Designing a nanobody against a bacterial DUF370 domain-containing protein

The surface this nanobody covers is a largely hydrophobic patch of beta strands, bordered by helices, on a bacterial DUF370 domain-containing protein.

Target sequence: MYLHLGQDTVVRTGDVVGIFDLENSSVSKITKEFLAKSEKGGRVVNVSYELPKSFVICVEGQKSTVYITQISSTTLKKRAGFIDGISNV

Starting nanobody: QVQLVESGGGLVQAGGSLRLSCAASGFTVNRATFAWFRRAPGKEREFVAAIVWIVGLTFYTDSVKGRFTISRDHAKNTVSLQMNSLRPEDTAVYYCAASRQGSGYRDEDDYDYWGQGTRVTVSA

The two are predicted to dock like this:
């Protein structure tokens, strides 16, 4: 029902559209532009000030929010039940 | 009930262009991620491009960047793949895929629904 993104930040799992890597090798130009546009539009929540590892896109109604978190996308997907120890088909 | 129907495949000479379309029905697309995958003869199916429907964020495999463009049409519930500067190496069956929600974009296991595929042949 809820997905914990770190600190005091929780979201409804039903509002999650996607969980994406910001991993340390490289982030595409398209992704960087999307994040910058989202920040400029006031739609970004930085969950912590630690080095970010993933971003989560949530939609409630017509409003989108991008959460930037230090928790890896793999960990968040497991918490949300999108992947588990037994693969979802 | 959920259906993804590809169209637009065919035979084209190298350097040419094709536009693939994927019509979605039977589910609400607003939380979906759509993707194109392709399977070349003798190879495993590989990721080509994806779009996160509601926000329009796109992803591409490196070999198609600058040549292929994925797009969405809200009115028709369709996803398209414009393929320019085609090469013989792009010859494959192209599949449309969609997730329900909350997946990544690169892996086959991120997607719940698959089309039957449309064949693209690029001649030298």
């Amino acid at each position: 029902m809820y997905l914990h993104l770190g600190q005091d930040t929780v979201v409804r799992t039903g509002d999650v559209v996607g969980i994406f890597d910001l991993e340390n090798s490289s982030v595409s130009k398209i992704t960087k532009e999307f994040l910058a546009k989202s920040e400029k539009g006031g739609r970004v929540v930085n969950v912590s000030y630690e080095l970010p590892k993933s971003f989560v896109i949530c939609v409630e109604g017509q409003k989108s929010t991008v959460y930037i978190t230090q928790i890896s996308s793999t960990t968040l997907k497991k918490r949300a039940g999108f992947i588990d120890g037994i693969s979802n088909v | 009930q959920v259906q993804l129907v590809e169209s637009g495949g065919g035979l084209v000479q190298a350097g040419g262009s094709l536009r693939l379309s994927c019509a979605a029905s039977g589910f609400t697309v607003n939380r979906a991620t759509f993707a194109w995958f392709r399977r070349a003869p003798g190879k495993e199916r590989e990721f080509v491009a994806a779009i996160v429907w509601i926000v329009g964020l796109t992803f591409y495999t490196d070999s198609v960047k600058g040549r292929f463009t994925i797009s969405r049409d809200h009115a028709k519930n369709t996803v398209s793949l414009q393929m320019n500067s085609l090469r013989p190496e792009d010859t494959a069956v192209y599949y449309c895929a969609a997730s329900r929600q909350g997946s990544g974009y690169r892996d086959e296991d991120d997607y719940d629904y698959w089309g039957q595929g449309t064949r693209v042949t690029v001649s030298a």

Every structure and outcome here is computed, and none has been tested in the laboratory. Each variant is built on and compared with the parent sequence, the best design so far. Numbering is sequential along each chain, with no antibody scheme, and residues belong to the binder unless marked as the target's.

G102 in CDR3 forms a backbone hydrogen bond with target V17. If the binder carries G102->Y, does predicted binding get stronger?

Prediction: No, it weakens instead. Tyrosine rests against target G18, but the hydrogen bond disappears. Glycine probably lets the two backbones approach more closely.

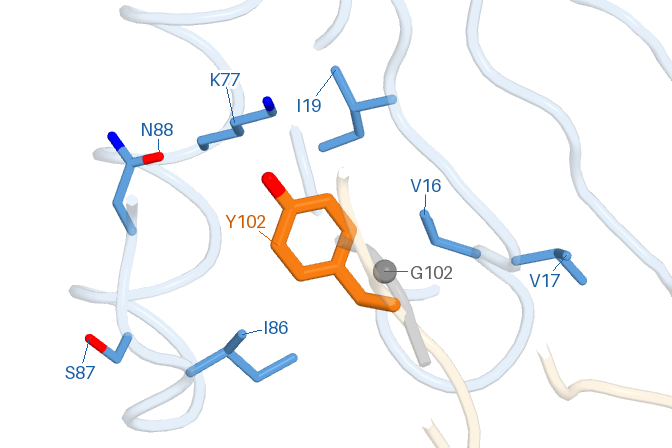
G102->Y near target V17, I19 and K77, with the old side chain gray, the new one orange and target residues blue. Here and below, any dashes link polar atoms that lie close in one sampled model; only those that persist from model to model count as bonds in the text.

T28 in CDR1 has no lasting contact with the target. Does T28->D reduce modelled binding?

Prediction: No, binding holds. Aspartate makes no steady contact either, which may explain why its charge is tolerated. The parent sequence stays.

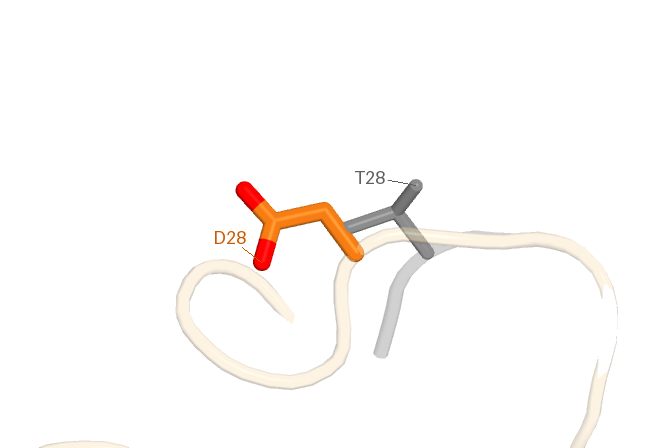
T28->D, with no target residue close enough to draw.

R31 in CDR1 hydrogen-bonds to the backbone of target G14 and V59, forms a salt bridge with target D15 and leans on target V17. Will the target be bound less tightly in the model after R31->S?

Prediction: Yes, less tightly. Serine only grazes target V17, and is presumably too short to replace arginine's bonds.

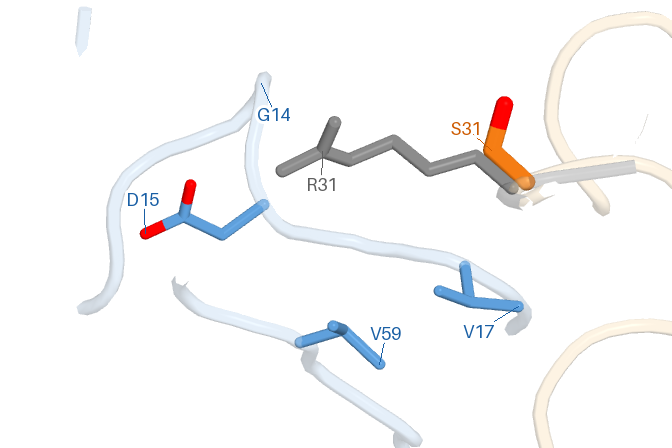
R31->S beside target G14, D15, V17 and V59.

T33 in CDR1 brushes target V17, while S103 in CDR3 lightly touches target G18, I19, K77 and F82. Would one expect a variant with T33->I and S103->T to bind less well than the parent sequence?

Prediction: No, one would expect better binding, and both mutations are carried forward. I33 skims target V17 and F20, and T103 skims target G18 and I19. A little more hydrophobic surface may suit these strands, but neither mutation can be credited alone.

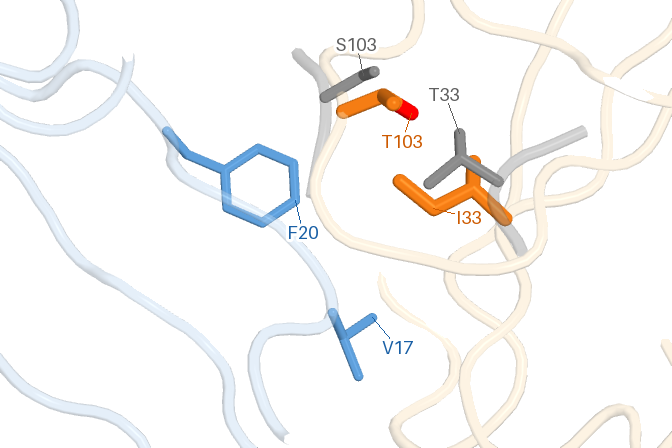
T33->I and S103->T, with target V17 and F20.

V29 in CDR1 makes no consistent target contact. If the binder carries V29->F, does computed binding strengthen?

Prediction: Yes, it strengthens, and F29 joins the parent sequence. Phenylalanine has no steady contact either, but G102 gains a backbone hydrogen bond with target G18, and T103 settles against target F82. The effect may be indirect, through loop shape.

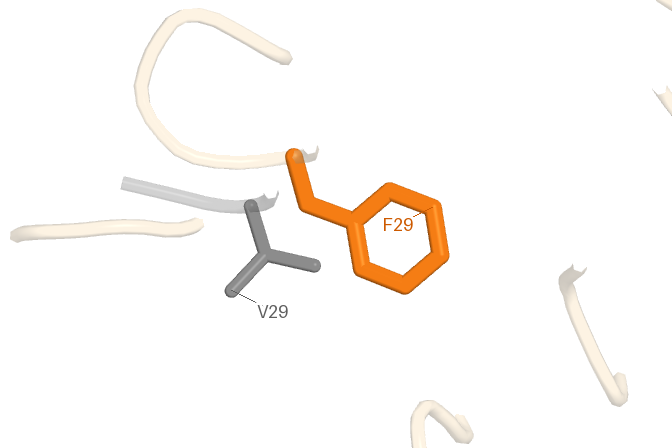
V29->F, with no target residue near enough to show.

V55 in CDR2 sits against target F34 and I57, while T103 pairs its backbone with target I19 and touches target F82. Do V55->L and T103->F together reduce predicted binding?

Prediction: Yes, they reduce it greatly. L55 adds target V59, and F103 keeps the backbone bond while contacting target T13, V16, I19 and A80. Salt bridges to target K77 appear elsewhere, but framework Y60 leaves target I30, and Q101 stops packing against target V16. The extra bulk may shift the binder, though the blame cannot be divided between the mutations.

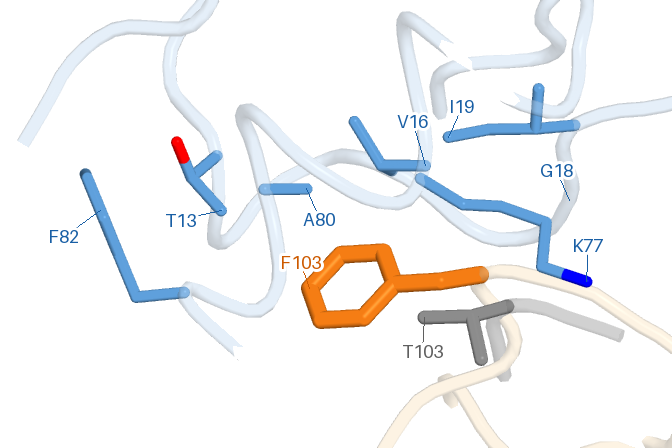
T103->F among target T13, V16, I19, A80 and F82.

The parent sequence still has V55 against target F34 and I57. Will the modelled grip loosen after V55->A?

Prediction: Yes, it loosens. Alanine reaches both residues, but G102 and T103 lose their backbone bonds to target G18 and I19. A smaller side chain may seat the binder differently, disturbing CDR3.

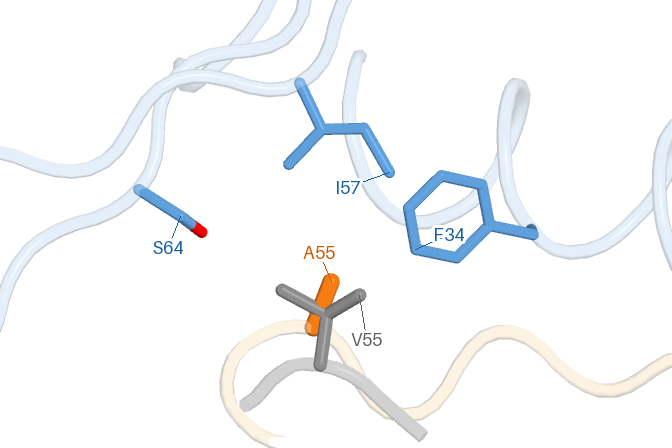
V55->A beside target F34, I57 and S64.

T103 bonds to the backbone of target I19 and lies against target F82. Would one anticipate weaker binding from the T103->D variant?

Prediction: Yes, weaker binding is anticipated. D103 touches target K77 and F82, and its backbone bonds to that lysine, but CDR3 loses its bonds to target G18 and I19. A nearby positive charge apparently cannot make up for the lost backbone pairing.

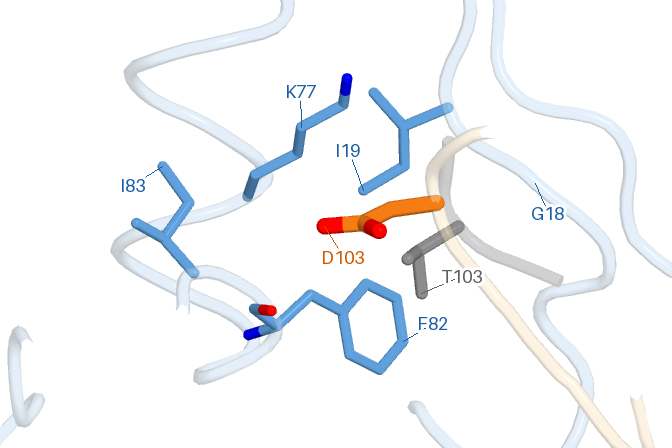
T103->D with target G18, I19, K77 and F82.

R100 in CDR3 has no stable partner on the target. If the binder carries R100->V, does predicted binding get stronger?

Prediction: Yes, it gets stronger, and V100 enters the parent sequence. Valine has no stable partner either. R31 gains a bond to the backbone of target V16 but stops leaning on target V17, while V55 loses target I57 and Q101 its bond to target T13. These contacts do not explain the gain.

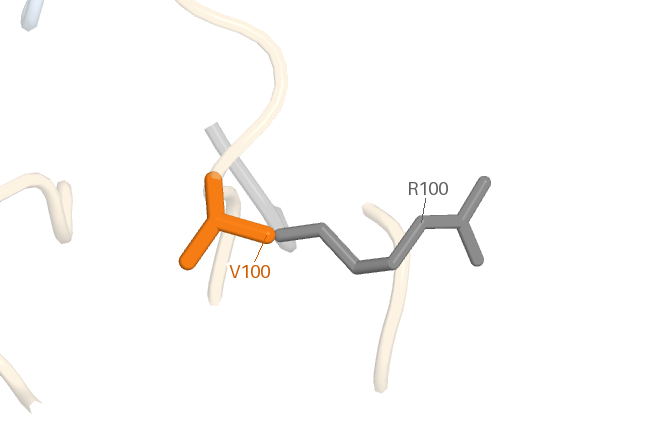
R100->V, with no target residue within drawing distance.

L57 in CDR2 nestles against target F34 and F55. Does L57->F reduce computed binding?

Prediction: Yes, sharply. The ring keeps both partners and adds target I57 and V66, but Y60 loses target I30 and T103 loses its bond to target I19. Making room for the ring probably displaces other parts of the interface.

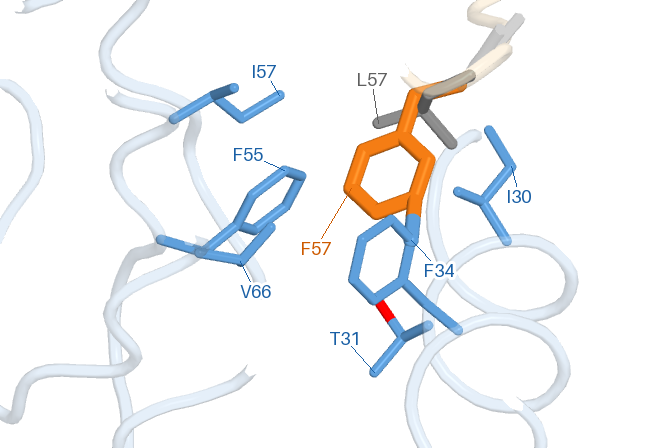
L57->F among target F34, F55, I57 and V66.

Y105 in CDR3 lies against target F20. Will the target be held less tightly in the model after Y105->S?

Prediction: Yes, far less tightly. The variant cannot be placed reliably on the target, so its contacts are unknown. This suggests that the tyrosine ring is an important anchor.

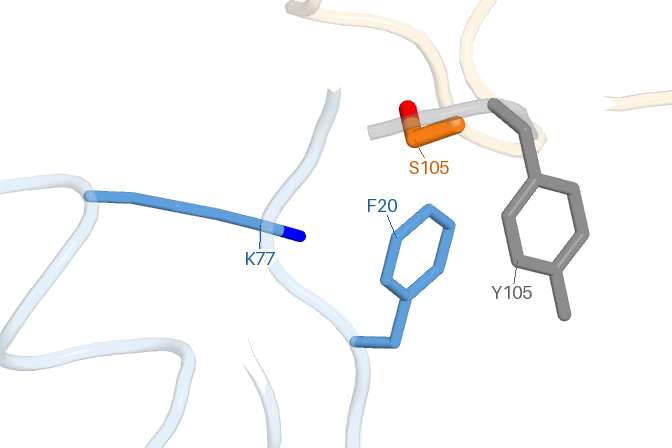
Y105->S laid onto the pose of the parent sequence, with target F20 and K77.

R31 now touches target G14 and hydrogen-bonds to the backbone of target G14 and V16. Would one expect the R31->H variant to bind less well than the parent sequence?

Prediction: Yes, weaker binding is expected. Histidine keeps the bond to target G14 and contacts target D15 and V59, but loses the bond to target V16. Like serine, it probably lacks arginine's reach and spread of hydrogen-bond donors.

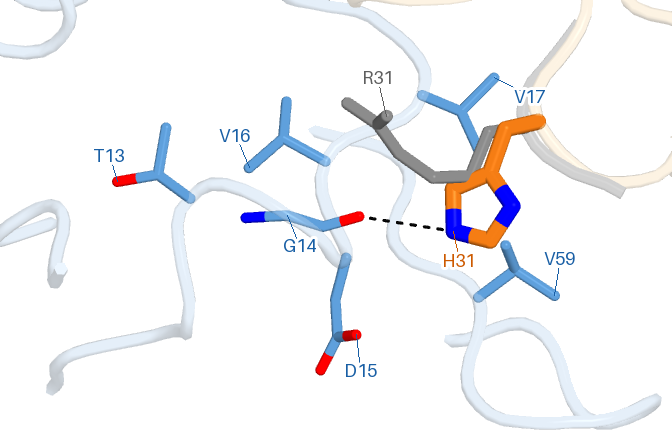
R31->H beside target G14, D15, V16 and V59.

T58 in CDR2 only just reaches target I30. If the binder carries T58->F, does modelled binding strengthen?

Prediction: No, it weakens instead. Phenylalanine presses against target I30 while Y60 loses that contact, so the ring seems to displace an existing partner.

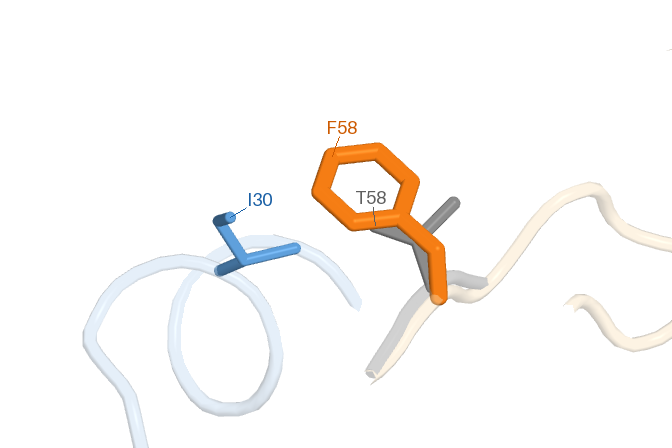
T58->F next to target I30.

V55 now rests on target F34. Does V55->H reduce predicted binding?

Prediction: Yes, by a wide margin. Histidine touches target F34 and I57 and hydrogen-bonds to target S64, while Y60 parts from target I30. A larger, polar ring likely fits this hydrophobic spot poorly.

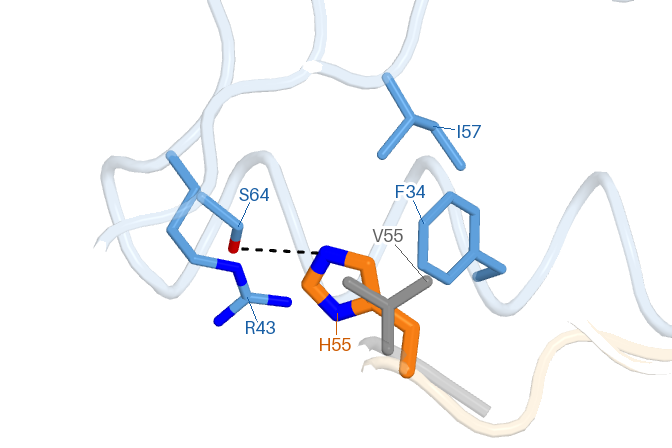
V55->H with target F34, R43, I57 and S64.

I54 in CDR2 contacts target V59. Will the computed hold on the target loosen after I54->D?

Prediction: Yes, it loosens. Aspartate still meets target V59, but V52 loses target F20. Placing a charge against a hydrophobic side chain probably costs it favorable contact with water.

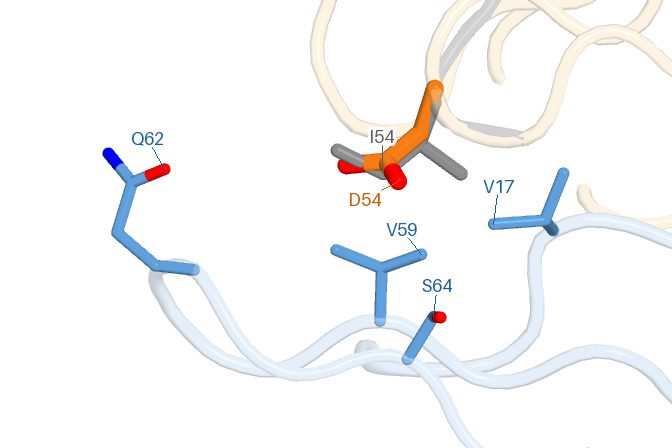
I54->D near target V17, V59, Q62 and S64.

T103 pairs with the backbone of target I19, and Y105 rests on target F20. Would one anticipate weaker binding from a variant with T103->W and Y105->L?

Prediction: Yes, much weaker binding is anticipated. Tryptophan contacts target V16, I19 and A80 without the backbone bond, and leucine stays on target F20. The lost bond, the lost tyrosine ring or both could be responsible.

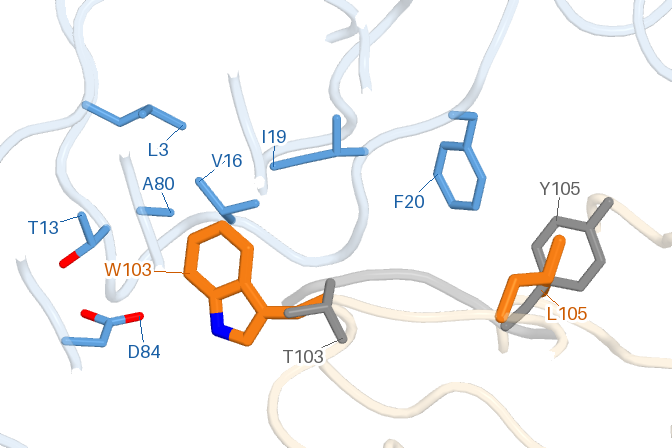
T103->W and Y105->L with target V16, I19, F20 and A80.

The parent sequence retains Y105 against target F20. If the binder carries Y105->L alone, does predicted binding get stronger?

Prediction: No, it weakens instead. Leucine touches target F20, but T103 loses its bond to target I19. The decline is milder than with serine, suggesting that hydrophobic bulk partly replaces the ring. It is also milder than with the double mutation, so W103 probably adds harm there.

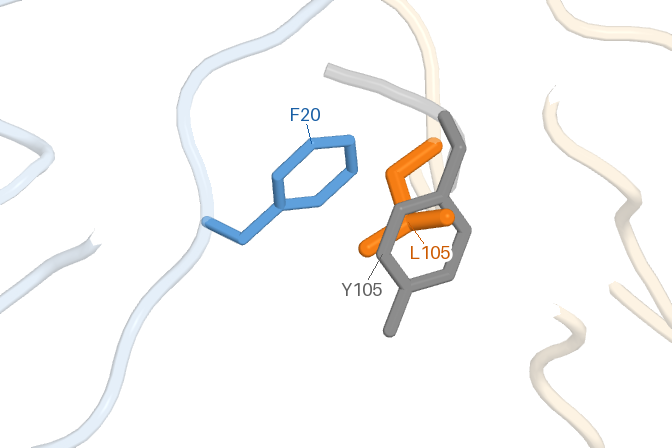
Y105->L beside target F20.

The best design overall carries V29->F, T33->I, R100->V and S103->T. It is predicted to bind far better than the starting nanobody, with a confidently modelled interface.

Final sequence: QVQLVESGGGLVQAGGSLRLSCAASGFTFNRAIFAWFRRAPGKEREFVAAIVWIVGLTFYTDSVKGRFTISRDHAKNTVSLQMNSLRPEDTAVYYCAASVQGTGYRDEDDYDYWGQGTRVTVSA

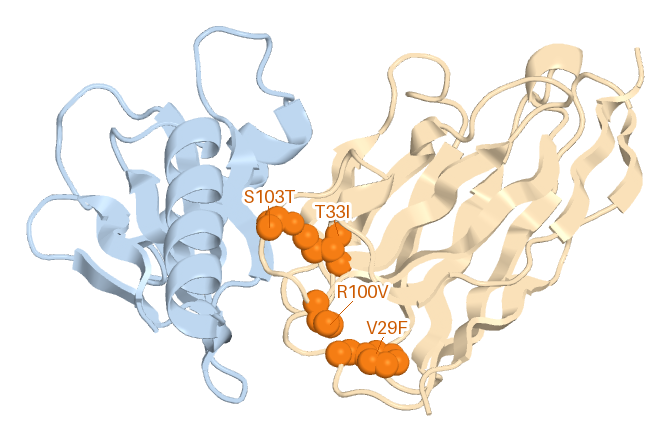
The whole final complex, with the target pale blue, the binder pale orange and side chains that differ from the start as orange spheres.

What, then, does this target want from a binder? The predictions favor hydrophobic cover for target F20, supplied by I33, V52, F59 and Y105, with tyrosine preferred over leucine or serine at 105. They favor medium-sized aliphatic side chains in CDR2: I54 on target V59, V55 on target F34, and L57 on target F34 and F55. Alongside these, Y60 covers target I30.

Among polar contacts, they favor a long arginine at 31 reaching the backbone of target G14 and V16, and a compact residue such as threonine at 103, paired with the backbone of target I19. N30 also bonds to target G61 and Q62, though no variant tests it. Phenylalanine at 29 and valine at 100 appear to help indirectly.

The predictions discourage aspartate at 54 or 103, alanine or histidine at 55, and new aromatic rings at 57, 58, 102 and probably 103. Several of these mutations add local contacts while others vanish elsewhere, so each is best judged across the whole interface.